# Designing a nanobody against Helicobacter ribonuclease HII

Target, Helicobacter ribonuclease HII: MVCGIDEAGRGCLCGSLFVCGVLGEENMLSSLGIKDSKKLSTKQRFVLDATLQELTKEKRLYFYLIEKSAQDIDTFGISVCMKEALESILRHFLDLRLNIEQFLFDGNTTFGIDKKYSNLHTLIKGDEKNLLIAAASIIAKVAKDSQMLQLHKMYPQYDFASNKGYGTAKHKEAINEFGITPFHRKSFRLS

Starting nanobody, numbered sequentially along the chain: QVQLQESGGGLVQPGGSLTLSCAASGYTYYNIIEGWFRQAPGKENEGVAAILSITGFTTYADSVKGRFTISRDNAKDTVYLRMNSLKPEDTAIYYCASLLFDLDSLDFYDYWGQGTQVTVSS

A model of the two together, with the target as the first chain:
């Protein structure tokens, strides 16, 4: 089995960083049309997430999702949060005592993860090249989008349902007019 | 069809506690967010607390932070609002609400309960 790892929300001005690992056999996912998750609509991602959740209930797939809050990011920095999230995912899956061939992370750096994790490898555009990474991307993005919908209901003036916490011109204008929420990343440039 | 049923409202003295429950029933839906809103006499509806089904992430209105706790029992499909240190200004009708993604229609739906009265008075 292989574990694919991807994150969502690293560049957002508001909300949490989500990092997900998905462990399984890539051929279990070949019929789902999950390749290149960036081109999927929000609704398509929710459909695929529901399918992936059913596979985990049937123990045909395993996933683990880590959340780092805006406060965590402000306290420790984004790189440390990424490092800790990656290490937590690796520890979680290694503790299952399954035969794991490798861990594949979507990106170009491991954020200085401990060298004892010798089977973690990066794969640039990994969500386009590996179906387990694509599944991890979907789960992480759905968690992020769901949190933004929740924050939108509480703080509708920022339009989080549309901007997904990213620093669009309208989001920055809302920050100038209304200030920030407790869920904004104070350590990021917000203007 | 989805139905949300609140319970646990009532009359309580200032400083007292109540726990509201919201039981969900109906067709299989993909639950995203569950939460509580309240409407006091002569005021607009306001969000009180919400919990994200996937992660357990919670939000609270500033007026209730530290006093109210939202939680979910996944086995019972029930959401709870534990309300401590109640104040007269907490008097309102409390509504359970849920955001679902319906896999048949491929759309998002908000569902609301009928509400339960909470009255805080001496």
């Amino acid at each position: 089995m292989v574990c694919g790892i991807d994150e969502a929300g690293r560049g957002c001005l508001c909300g949490s960083l989500f990092v997900c690992g998905v462990l399984g056999e890539e051929n279990m996912l070949s019929s789902l049309g999950i390749k290149d998750s960036k081109k999927l609509s929000t609704k398509q991602r929710f459909v695929l997430d529901a399918t992936l959740q059913e596979l985990t209930k049937e123990k045909r797939l395993y996933f683990y999702l880590i959340e780092k809050s805006a406060q965590d990011i402000d306290t420790f920095g984004i790189s440390v949060c990424m490092k800790e999230a990656l290490e937590s995912i690796l520890r979680h899956f290694l503790d299952l005592r399954l035969n794991i061939e490798q861990f594949l992370f979507d990106g170009n750096t491991t954020f200085g993860i401990d060298k004892k994790y010798s089977n973690l490898h990066t794969l640039i555009k990994g969500d386009e090249k590996n179906l387990l990474i694509a599944a991890a991307s979907i789960i992480a993005k759905v968690a992020k989008d769901s949190q933004m919908l929740q924050l939108h209901k509480m703080y509708p003036q920022y339009d989080f349902a549309s901007n997904k916490g990213y620093g669009t011109a309208k989001h920055k204008e809302a920050i100038n007019e209304f200030g920030i929420t407790p869920f904004h990343r104070k350590s990021f440039r917000l203007s | 069809q989805v139905q949300l049923q609140e319970s646990g409202g009532g009359l309580v003295q200032p400083g007292g506690s109540l726990t509201l429950s919201c039981a969900a029933s109906g067709y299989t839906y993909y639950n995203i967010i569950e939460g509580w809103f309240r409407q006091a006499p002569g005021k607009e509806n306001e969000g009180v607390a919400a919990i994200l089904s996937i992660t357990g992430f919670t939000t609270y209105a500033d007026s209730v932070k530290g006093r109210f706790t939202i939680s979910r029992d996944n086995a019972k499909d029930t959401v709870y609002l534990r309300m401590n240190s109640l104040k007269p200004e907490d008097t309102a009708i409390y509504y359970c609400a849920s955001l679902l993604f319906d896999l048949d229609s491929l759309d998002f739906y908000d569902y609301w309960g009928q509400g339960t009265q909470v009255t805080v008075s001496s």

All structures and binding changes here are computed predictions, not measurements.

## Thr58→Ile

Problem: Thr58, in the binder's CDR2 loop, only grazes target Gln150. Does predicted binding go down with Ile here?

Solution: No, it goes up, and this mutant becomes the parent, the design that later substitutions build on. Ile58 also just grazes Gln150, so the contacts do not explain the gain.

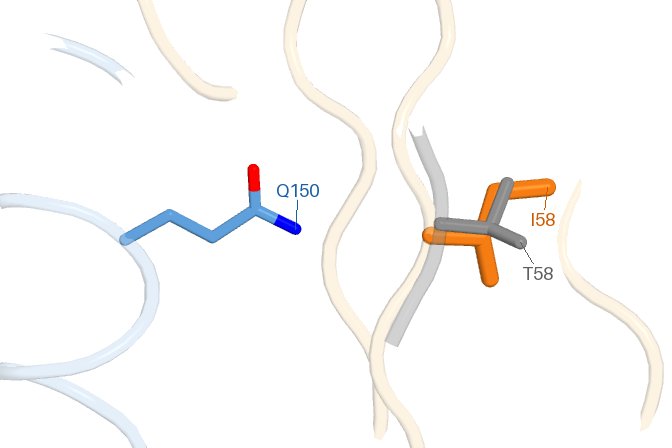
Thr58→Ile beside target Gln150, with the old side chain gray, the new one orange and target residues blue. These views use one predicted model apiece and draw its polar contacts as dashes; the text follows the consensus of the predictions, so the two can differ.

## Ile33→Leu and Thr55→Ile

Problem: Ile33 in CDR1 rests on target Leu149 and Gln150, while Thr55 in CDR2 skims target Phe18, Leu65, Glu67 and Ala143. How does this mutant compare with the parent?

Solution: It is predicted to bind far worse. Leu33 keeps only Gln150, and Ile55 settles against Leu65 and Ala143. Binder Phe57 loses its backbone hydrogen bond to Gln150, suggesting that CDR2 shifts, though either substitution could be responsible.

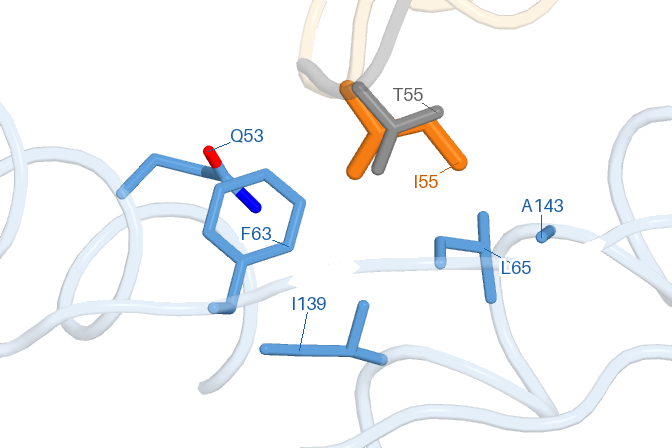
Thr55→Ile near target Leu65, Ile139 and Ala143, with the old binder laid onto the new pose.

## Ile33→Gln, Ile51→Leu, Ile58→Trp and Leu99→Met

Problem: Ile33 meets target Leu149 and Gln150, Ile51 and Ile58 brush Gln150, and Leu99 in CDR3 lies against target Leu149 and Lys153. Is this mutant at least as good as the parent?

Solution: No, its predicted binding falls far short. Gln33 retains only Gln150, Leu51 and Trp58 have no lasting contact, and Met99 hardly reaches its partners. Binder Ala50 and Phe57 both lose backbone hydrogen bonds to Gln150. The loosening is too widespread to pin on one substitution.

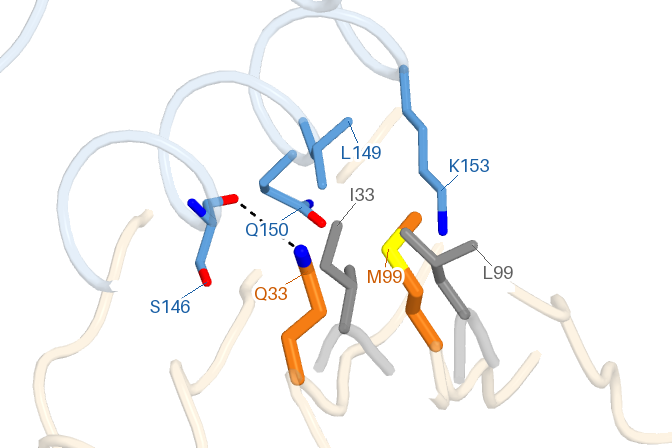
Ile33→Gln and Leu99→Met near target Leu149, Gln150 and Lys153.

## Ile58→Met

Problem: Ile58 sits at the fringe of target Gln150. Does Met make a weaker or stronger partner?

Solution: Weaker, by prediction, so Ile58 stays. Met makes the same glancing contact. Perhaps Ile's stiffer, branched side chain supports CDR2 better, but the contacts cannot tell us.

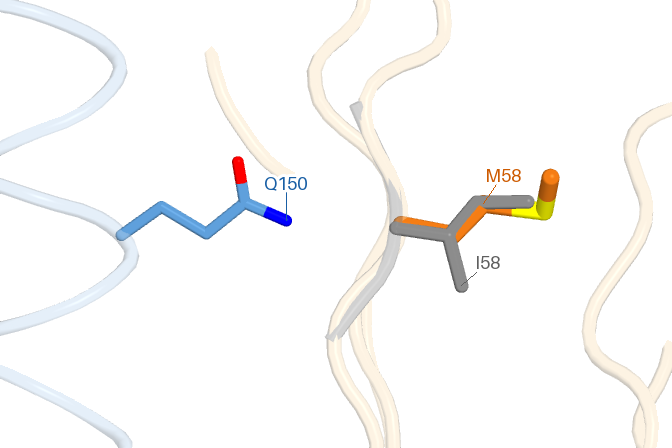
Ile58→Met beside target Gln150.

## Phe57→Leu

Problem: Phe57 in CDR2 lies against target Gln147, Gln150, Leu151 and Phe183, and makes a backbone hydrogen bond to Gln150. Is Leu bad news for binding?

Solution: Yes, predicted binding suffers badly. Leu57 leaves all four partners for target Phe18, Leu65 and Glu67. Being hydrophobic is apparently not enough, and the broad, flat ring may be what holds the loop in place.

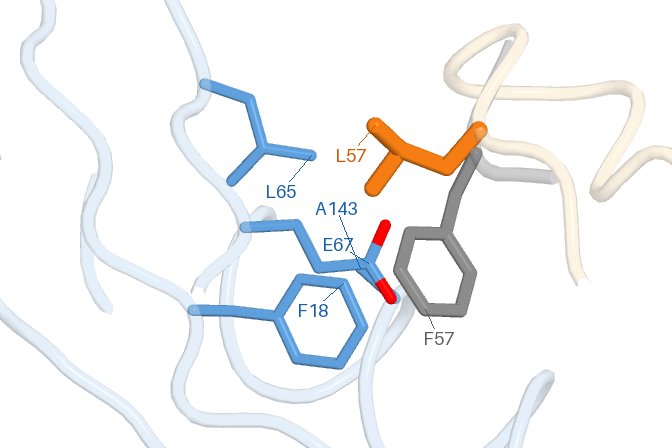
Phe57→Leu near target Phe18, Leu65 and Glu67, with the old binder laid onto the new pose.

## Leu52→Phe, Phe101→Trp, Leu103→Lys and Asp107→Phe

Problem: Leu52 in CDR2 contacts target Ser146 and Gln147, with a backbone hydrogen bond to Gln150. In CDR3, Phe101 covers target Lys43, Phe46 and Val47, Leu103 touches target Val47 and Ala50, and Asp107 forms a salt bridge with Lys43. Does predicted binding drop?

Solution: Yes, steeply, and no reliable bound arrangement emerges. Added bulk, a charge facing a hydrophobic patch and the removal of a salt-bridging acid are all plausible causes.

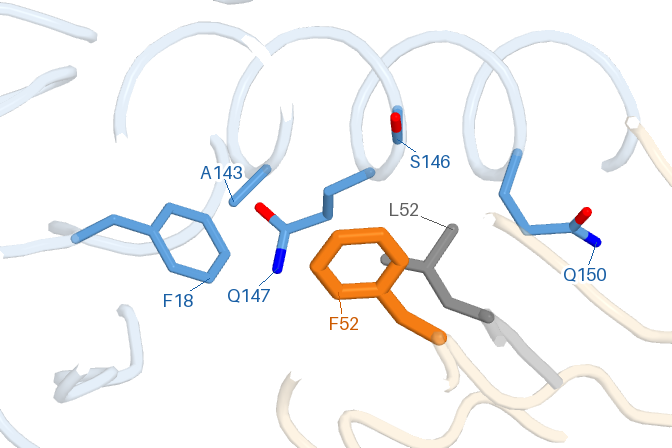
Leu52→Phe near target Ser146, Gln147 and Gln150.

## Leu52→Asn

Problem: Leu52 sits against the polar target residues Ser146, Gln147 and Gln150. How does Asn compare?

Solution: It is predicted to bind comparably, and the parent keeps Leu. Asn52 hydrogen-bonds to Gln150 and to Ser146, including its backbone. These bonds probably make up for the lost packing, with a side chain of similar size.

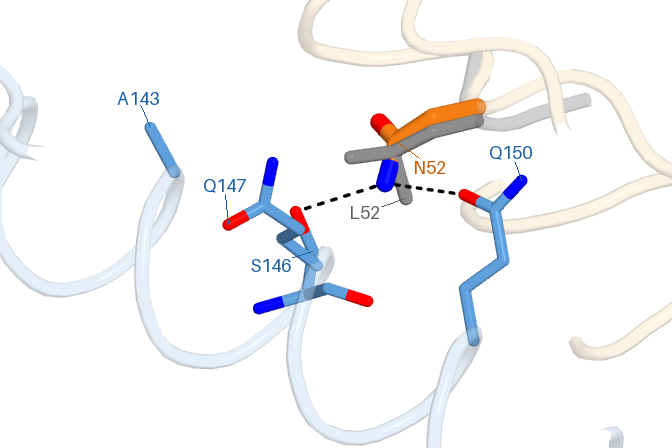
Leu52→Asn near target Ser146, Gln147 and Gln150.

## Phe101→Tyr

Problem: Phe101 covers Lys43, Phe46 and Val47 on a target helix. Does Tyr at least match it?

Solution: No, it falls well short in the prediction. Tyr101 keeps Lys43 and Phe46 and adds a hydrogen bond to the Lys43 backbone, but loses Val47. The new bond probably cannot repay the cost of burying a hydroxyl and giving up hydrophobic contact.

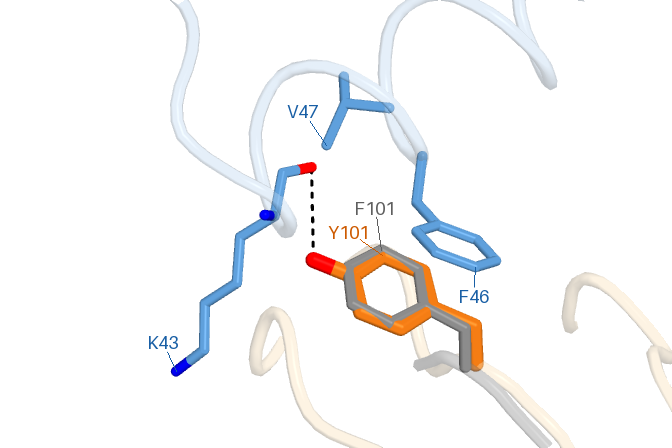
Phe101→Tyr near target Lys43, Phe46 and Val47.

## Leu52→Thr and Thr59→Leu

Problem: Leu52 contacts target Ser146, Gln147 and Gln150. Thr59, also in CDR2, hydrogen-bonds to Gln150 and touches target Phe183. Is this mutant a weaker or stronger partner?

Solution: Weaker, the model suggests. Thr52 scarcely reaches Ser146. Leu59 spreads over target Gln147, Gln150, Leu151 and Phe183, but has no hydroxyl to bond with. Binder Ala50 and Phe57 also lose their backbone bonds to Gln150, so the extra packing seems a poor trade.

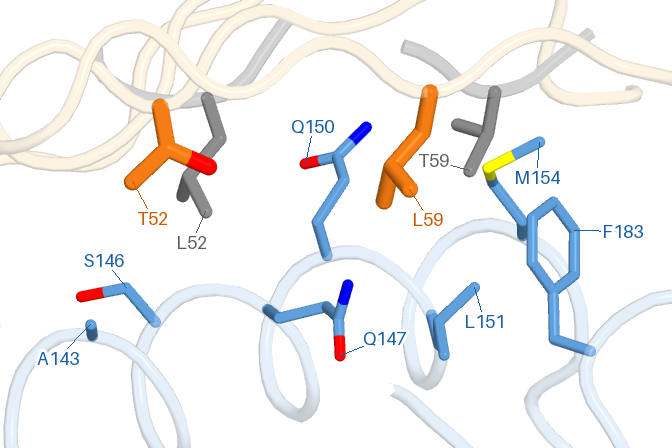
Thr59→Leu and Leu52→Thr near target Ser146, Gln150, Leu151 and Phe183.

## Phe57→Gln

Problem: The Phe57 ring lies among target Gln147, Gln150, Leu151 and Phe183. Does a polar Gln spell trouble?

Solution: Yes, predicted binding falls sharply. Gln57 hydrogen-bonds to target Glu67 and Gln147, but gives up the packing and the backbone bond to Gln150. As with Leu, the missing ring is the likely cause.

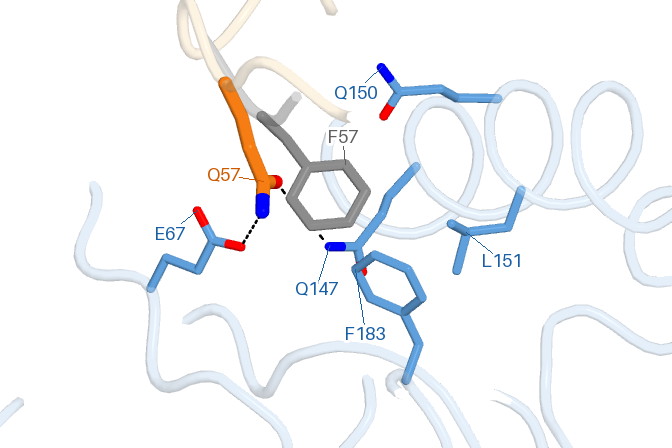
Phe57→Gln near target Glu67, Gln147 and Phe183.

## Asn31→Ile and Leu103→Pro

Problem: Asn31 in CDR1 has no lasting target contact, and Leu103 rests on target Val47 and Ala50. Does predicted binding go down?

Solution: No, it rises, and both substitutions enter the parent. Ile31 stays clear of the target and Pro103 holds Val47, while binder Ile33 gains target Lys153. Proline may stiffen CDR3 in a useful shape, but neither substitution is tested alone.

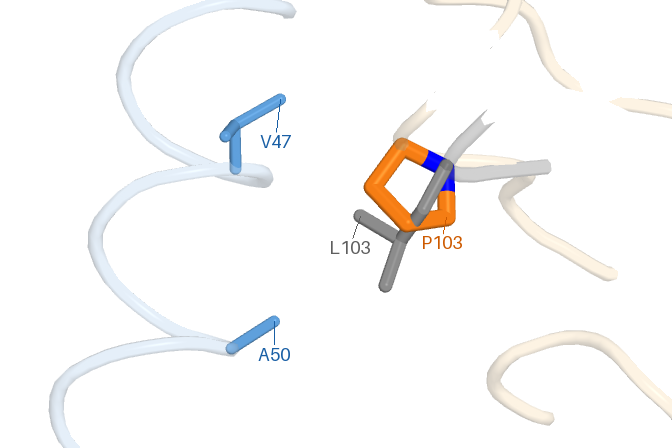
Leu103→Pro near target Val47 and Ala50.

## Phe57→Lys and Phe108→Tyr

Problem: Phe57 occupies its site by target Gln150, Leu151 and Phe183, and Phe108 in CDR3 contacts target Lys43, Phe46 and Leu149. How does this mutant compare with the parent?

Solution: It is predicted to bind much worse, with no dependable pose. Given the earlier results at position 57, replacing that ring with a flexible, charged chain is the likelier cause.

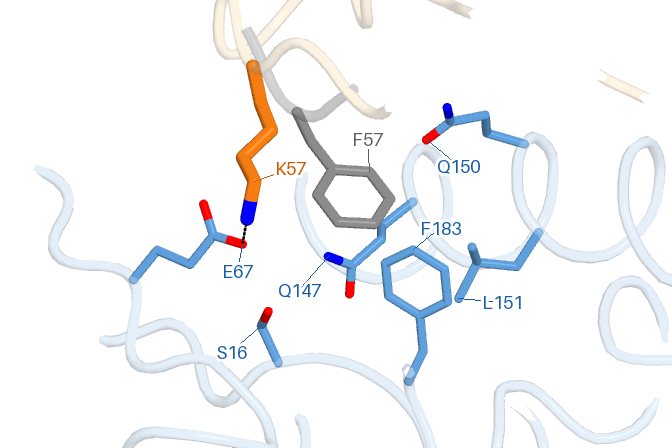
Phe57→Lys near target Glu67, Gln147, Leu151 and Phe183.

## Tyr30→Asn, Ile51→Val, Phe57→Asn and Phe108→Arg

Problem: Tyr30 in CDR1 touches target Ala50, and Ile51 brushes target Gln150. Phe57 and Phe108 cover the patches around target Phe183 and Phe46, respectively. Does this mutant hold its own against the parent?

Solution: No, it is predicted to fall far behind, and its placement on the target is uncertain. Three aromatic residues go at once, probably stripping away much of the packing, and Arg108 would bring positive charge near target Lys43.

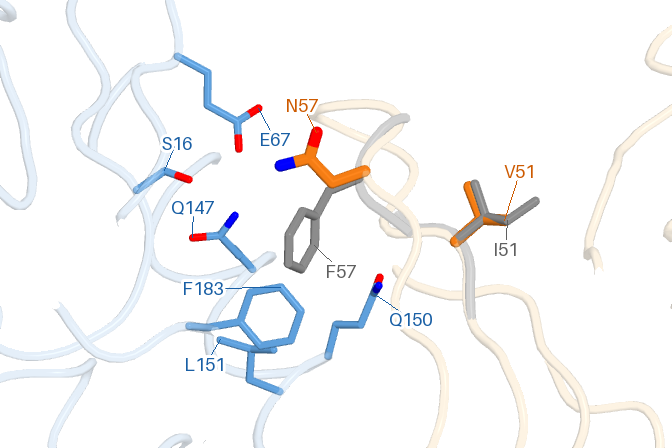
Phe57→Asn and Ile51→Val near target Gln147, Gln150 and Phe183, with the mutant laid onto the earlier design's pose.

## Tyr30→Ile, Ile51→Val, Phe101→Leu and Phe108→Trp

Problem: Tyr30 touches target Ala50, and Ile51 grazes target Gln150. Phe101 and Phe108 share target Lys43 and Phe46, and reach Val47 and Leu149, respectively. Is this mutant weaker or stronger?

Solution: Much weaker, by prediction. Ile30 adds Val47, and Val51 and Trp108 keep the old contacts. However, Leu101 loses Val47, as Tyr101 did, and binder Asp107 loses its salt bridge to Lys43. Both losses may matter, though no substitution is isolated.

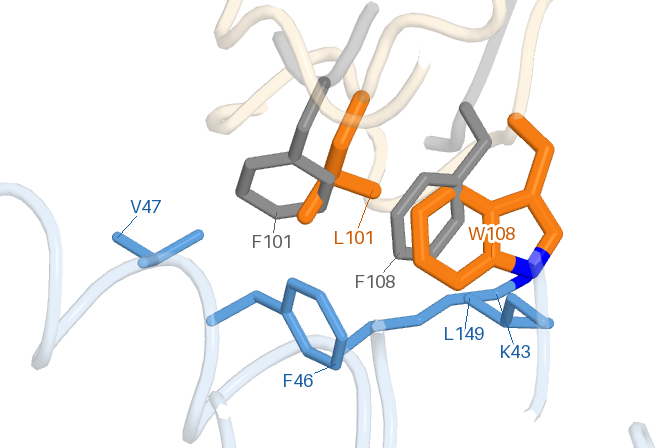
Phe108→Trp and Phe101→Leu near target Lys43, Phe46, Val47 and Leu149.

## Tyr29→Ser, Ile33→Ser, Ile54→Val and Leu106→Val

Problem: Tyr29 in CDR1 has no stable target contact, and Ile33 meets target Leu149, Gln150 and Lys153. Ile54 in CDR2 skims target Val142 and Ser146, and Leu106 in CDR3 touches target Val47. Are four smaller side chains bad news?

Solution: No, predicted binding rises, and all four join the parent. Ser29 makes no lasting contact, Ser33 hydrogen-bonds to Gln150, Val54 settles on target Ala143, and Val106 reaches both Lys43 and Val47. Binder Tyr30 gains a hydrogen bond to target Glu54, although binder Ala50 loses its bond to Gln150.

Smaller residues may let the loops sit closer, but the credit belongs to the group. Ser33 gives up Leu149 just as Leu33 and Gln33 did, so that loss alone is unlikely to explain those earlier results.

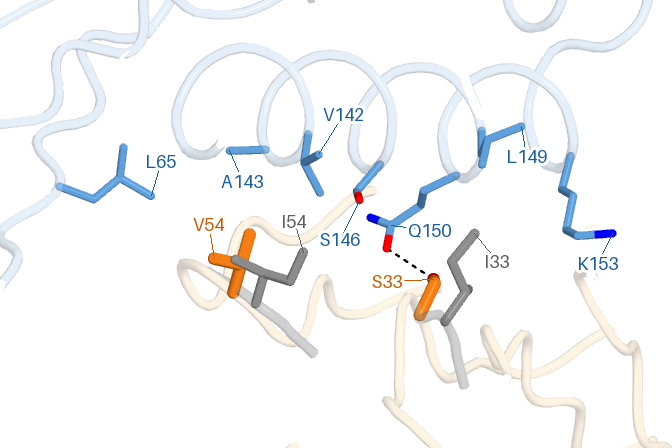
Ile33→Ser and Ile54→Val near target Ala143, Ser146 and Gln150.

## Leu52→Trp

Problem: Leu52 now fits against target Ser146, Gln147 and Gln150, with a backbone hydrogen bond to Gln150. Does predicted binding go down with Trp?

Solution: Yes, a long way. Trp52 lies on target Ala143 and Ser146, losing Gln147 and Gln150, while binder Val54 loses Ala143. The ring seems too large for a site that accepts Leu or Asn.

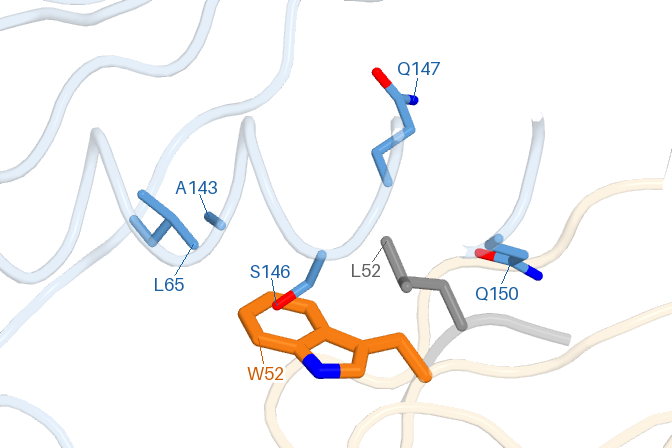
Leu52→Trp near target Ala143, Ser146, Gln147 and Gln150.

## Phe108→Tyr

Problem: Phe108 contacts target Lys43, Phe46 and Leu149. How does Tyr compare when introduced alone?

Solution: Predicted binding is about the same, and Phe stays. Tyr108 keeps all three partners, so there seems to be room for a hydroxyl here, unlike at position 101. This also points to Lys57 as the problem in the earlier pair.

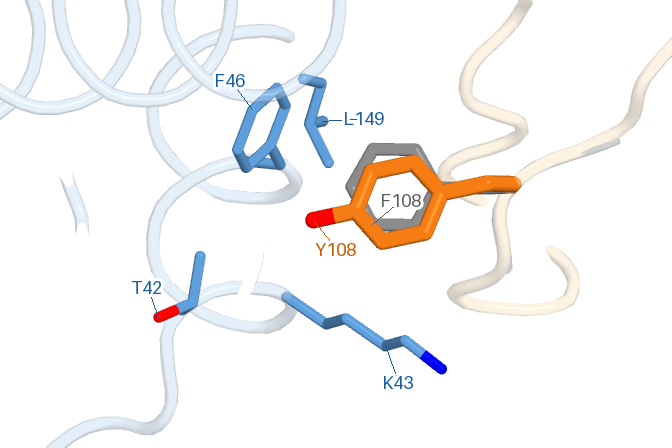
Phe108→Tyr near target Lys43, Phe46 and Leu149.

## What the target wants from a binder

The best design carries Tyr29→Ser, Asn31→Ile, Ile33→Ser, Ile54→Val, Thr58→Ile, Leu103→Pro and Leu106→Val. It has a confidently modelled interface and is predicted to bind far better than the start.

Final nanobody: QVQLQESGGGLVQPGGSLTLSCAASGYTSYIISEGWFRQAPGKENEGVAAILSVTGFITYADSVKGRFTISRDNAKDTVYLRMNSLKPEDTAIYYCASLLFDPDSVDFYDYWGQGTQVTVSS

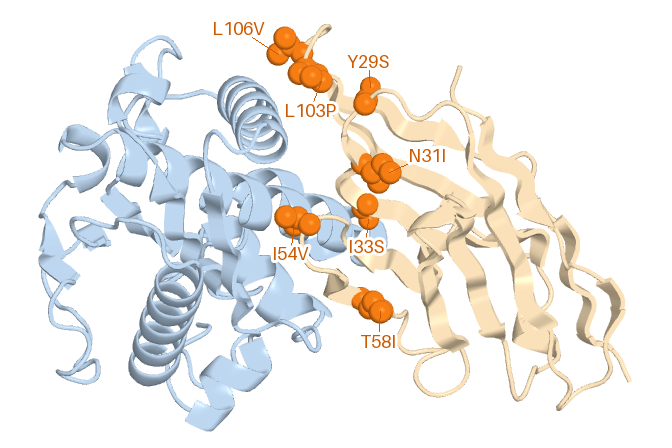
The final complex, with the target pale blue, the binder pale orange and side chains that differ from the start as orange spheres.

The predictions favor two aromatic anchors on the binder: Phe57 against target Gln147, Leu151 and Phe183, and Phe101 against target Phe46 and Val47. Binder position 108 accepts Phe or Tyr. The favored design also keeps Leu99 on target Leu149, and salt bridges from Asp107 and Asp110 to target Lys43 and Lys153.

Target Gln150 is the polar hub, hydrogen-bonded by binder Ser33 and Thr59 and through backbone bonds with Leu52 and Phe57. Position 52 suits a medium side chain, Leu or Asn, and position 58 prefers Ile to Thr or Met. Pro103, Val54 and Val106 are favored, though only as parts of combinations.

The predictions argue against replacing either anchor, placing a large ring at position 52, or trading an anchor's packing for new hydrogen bonds.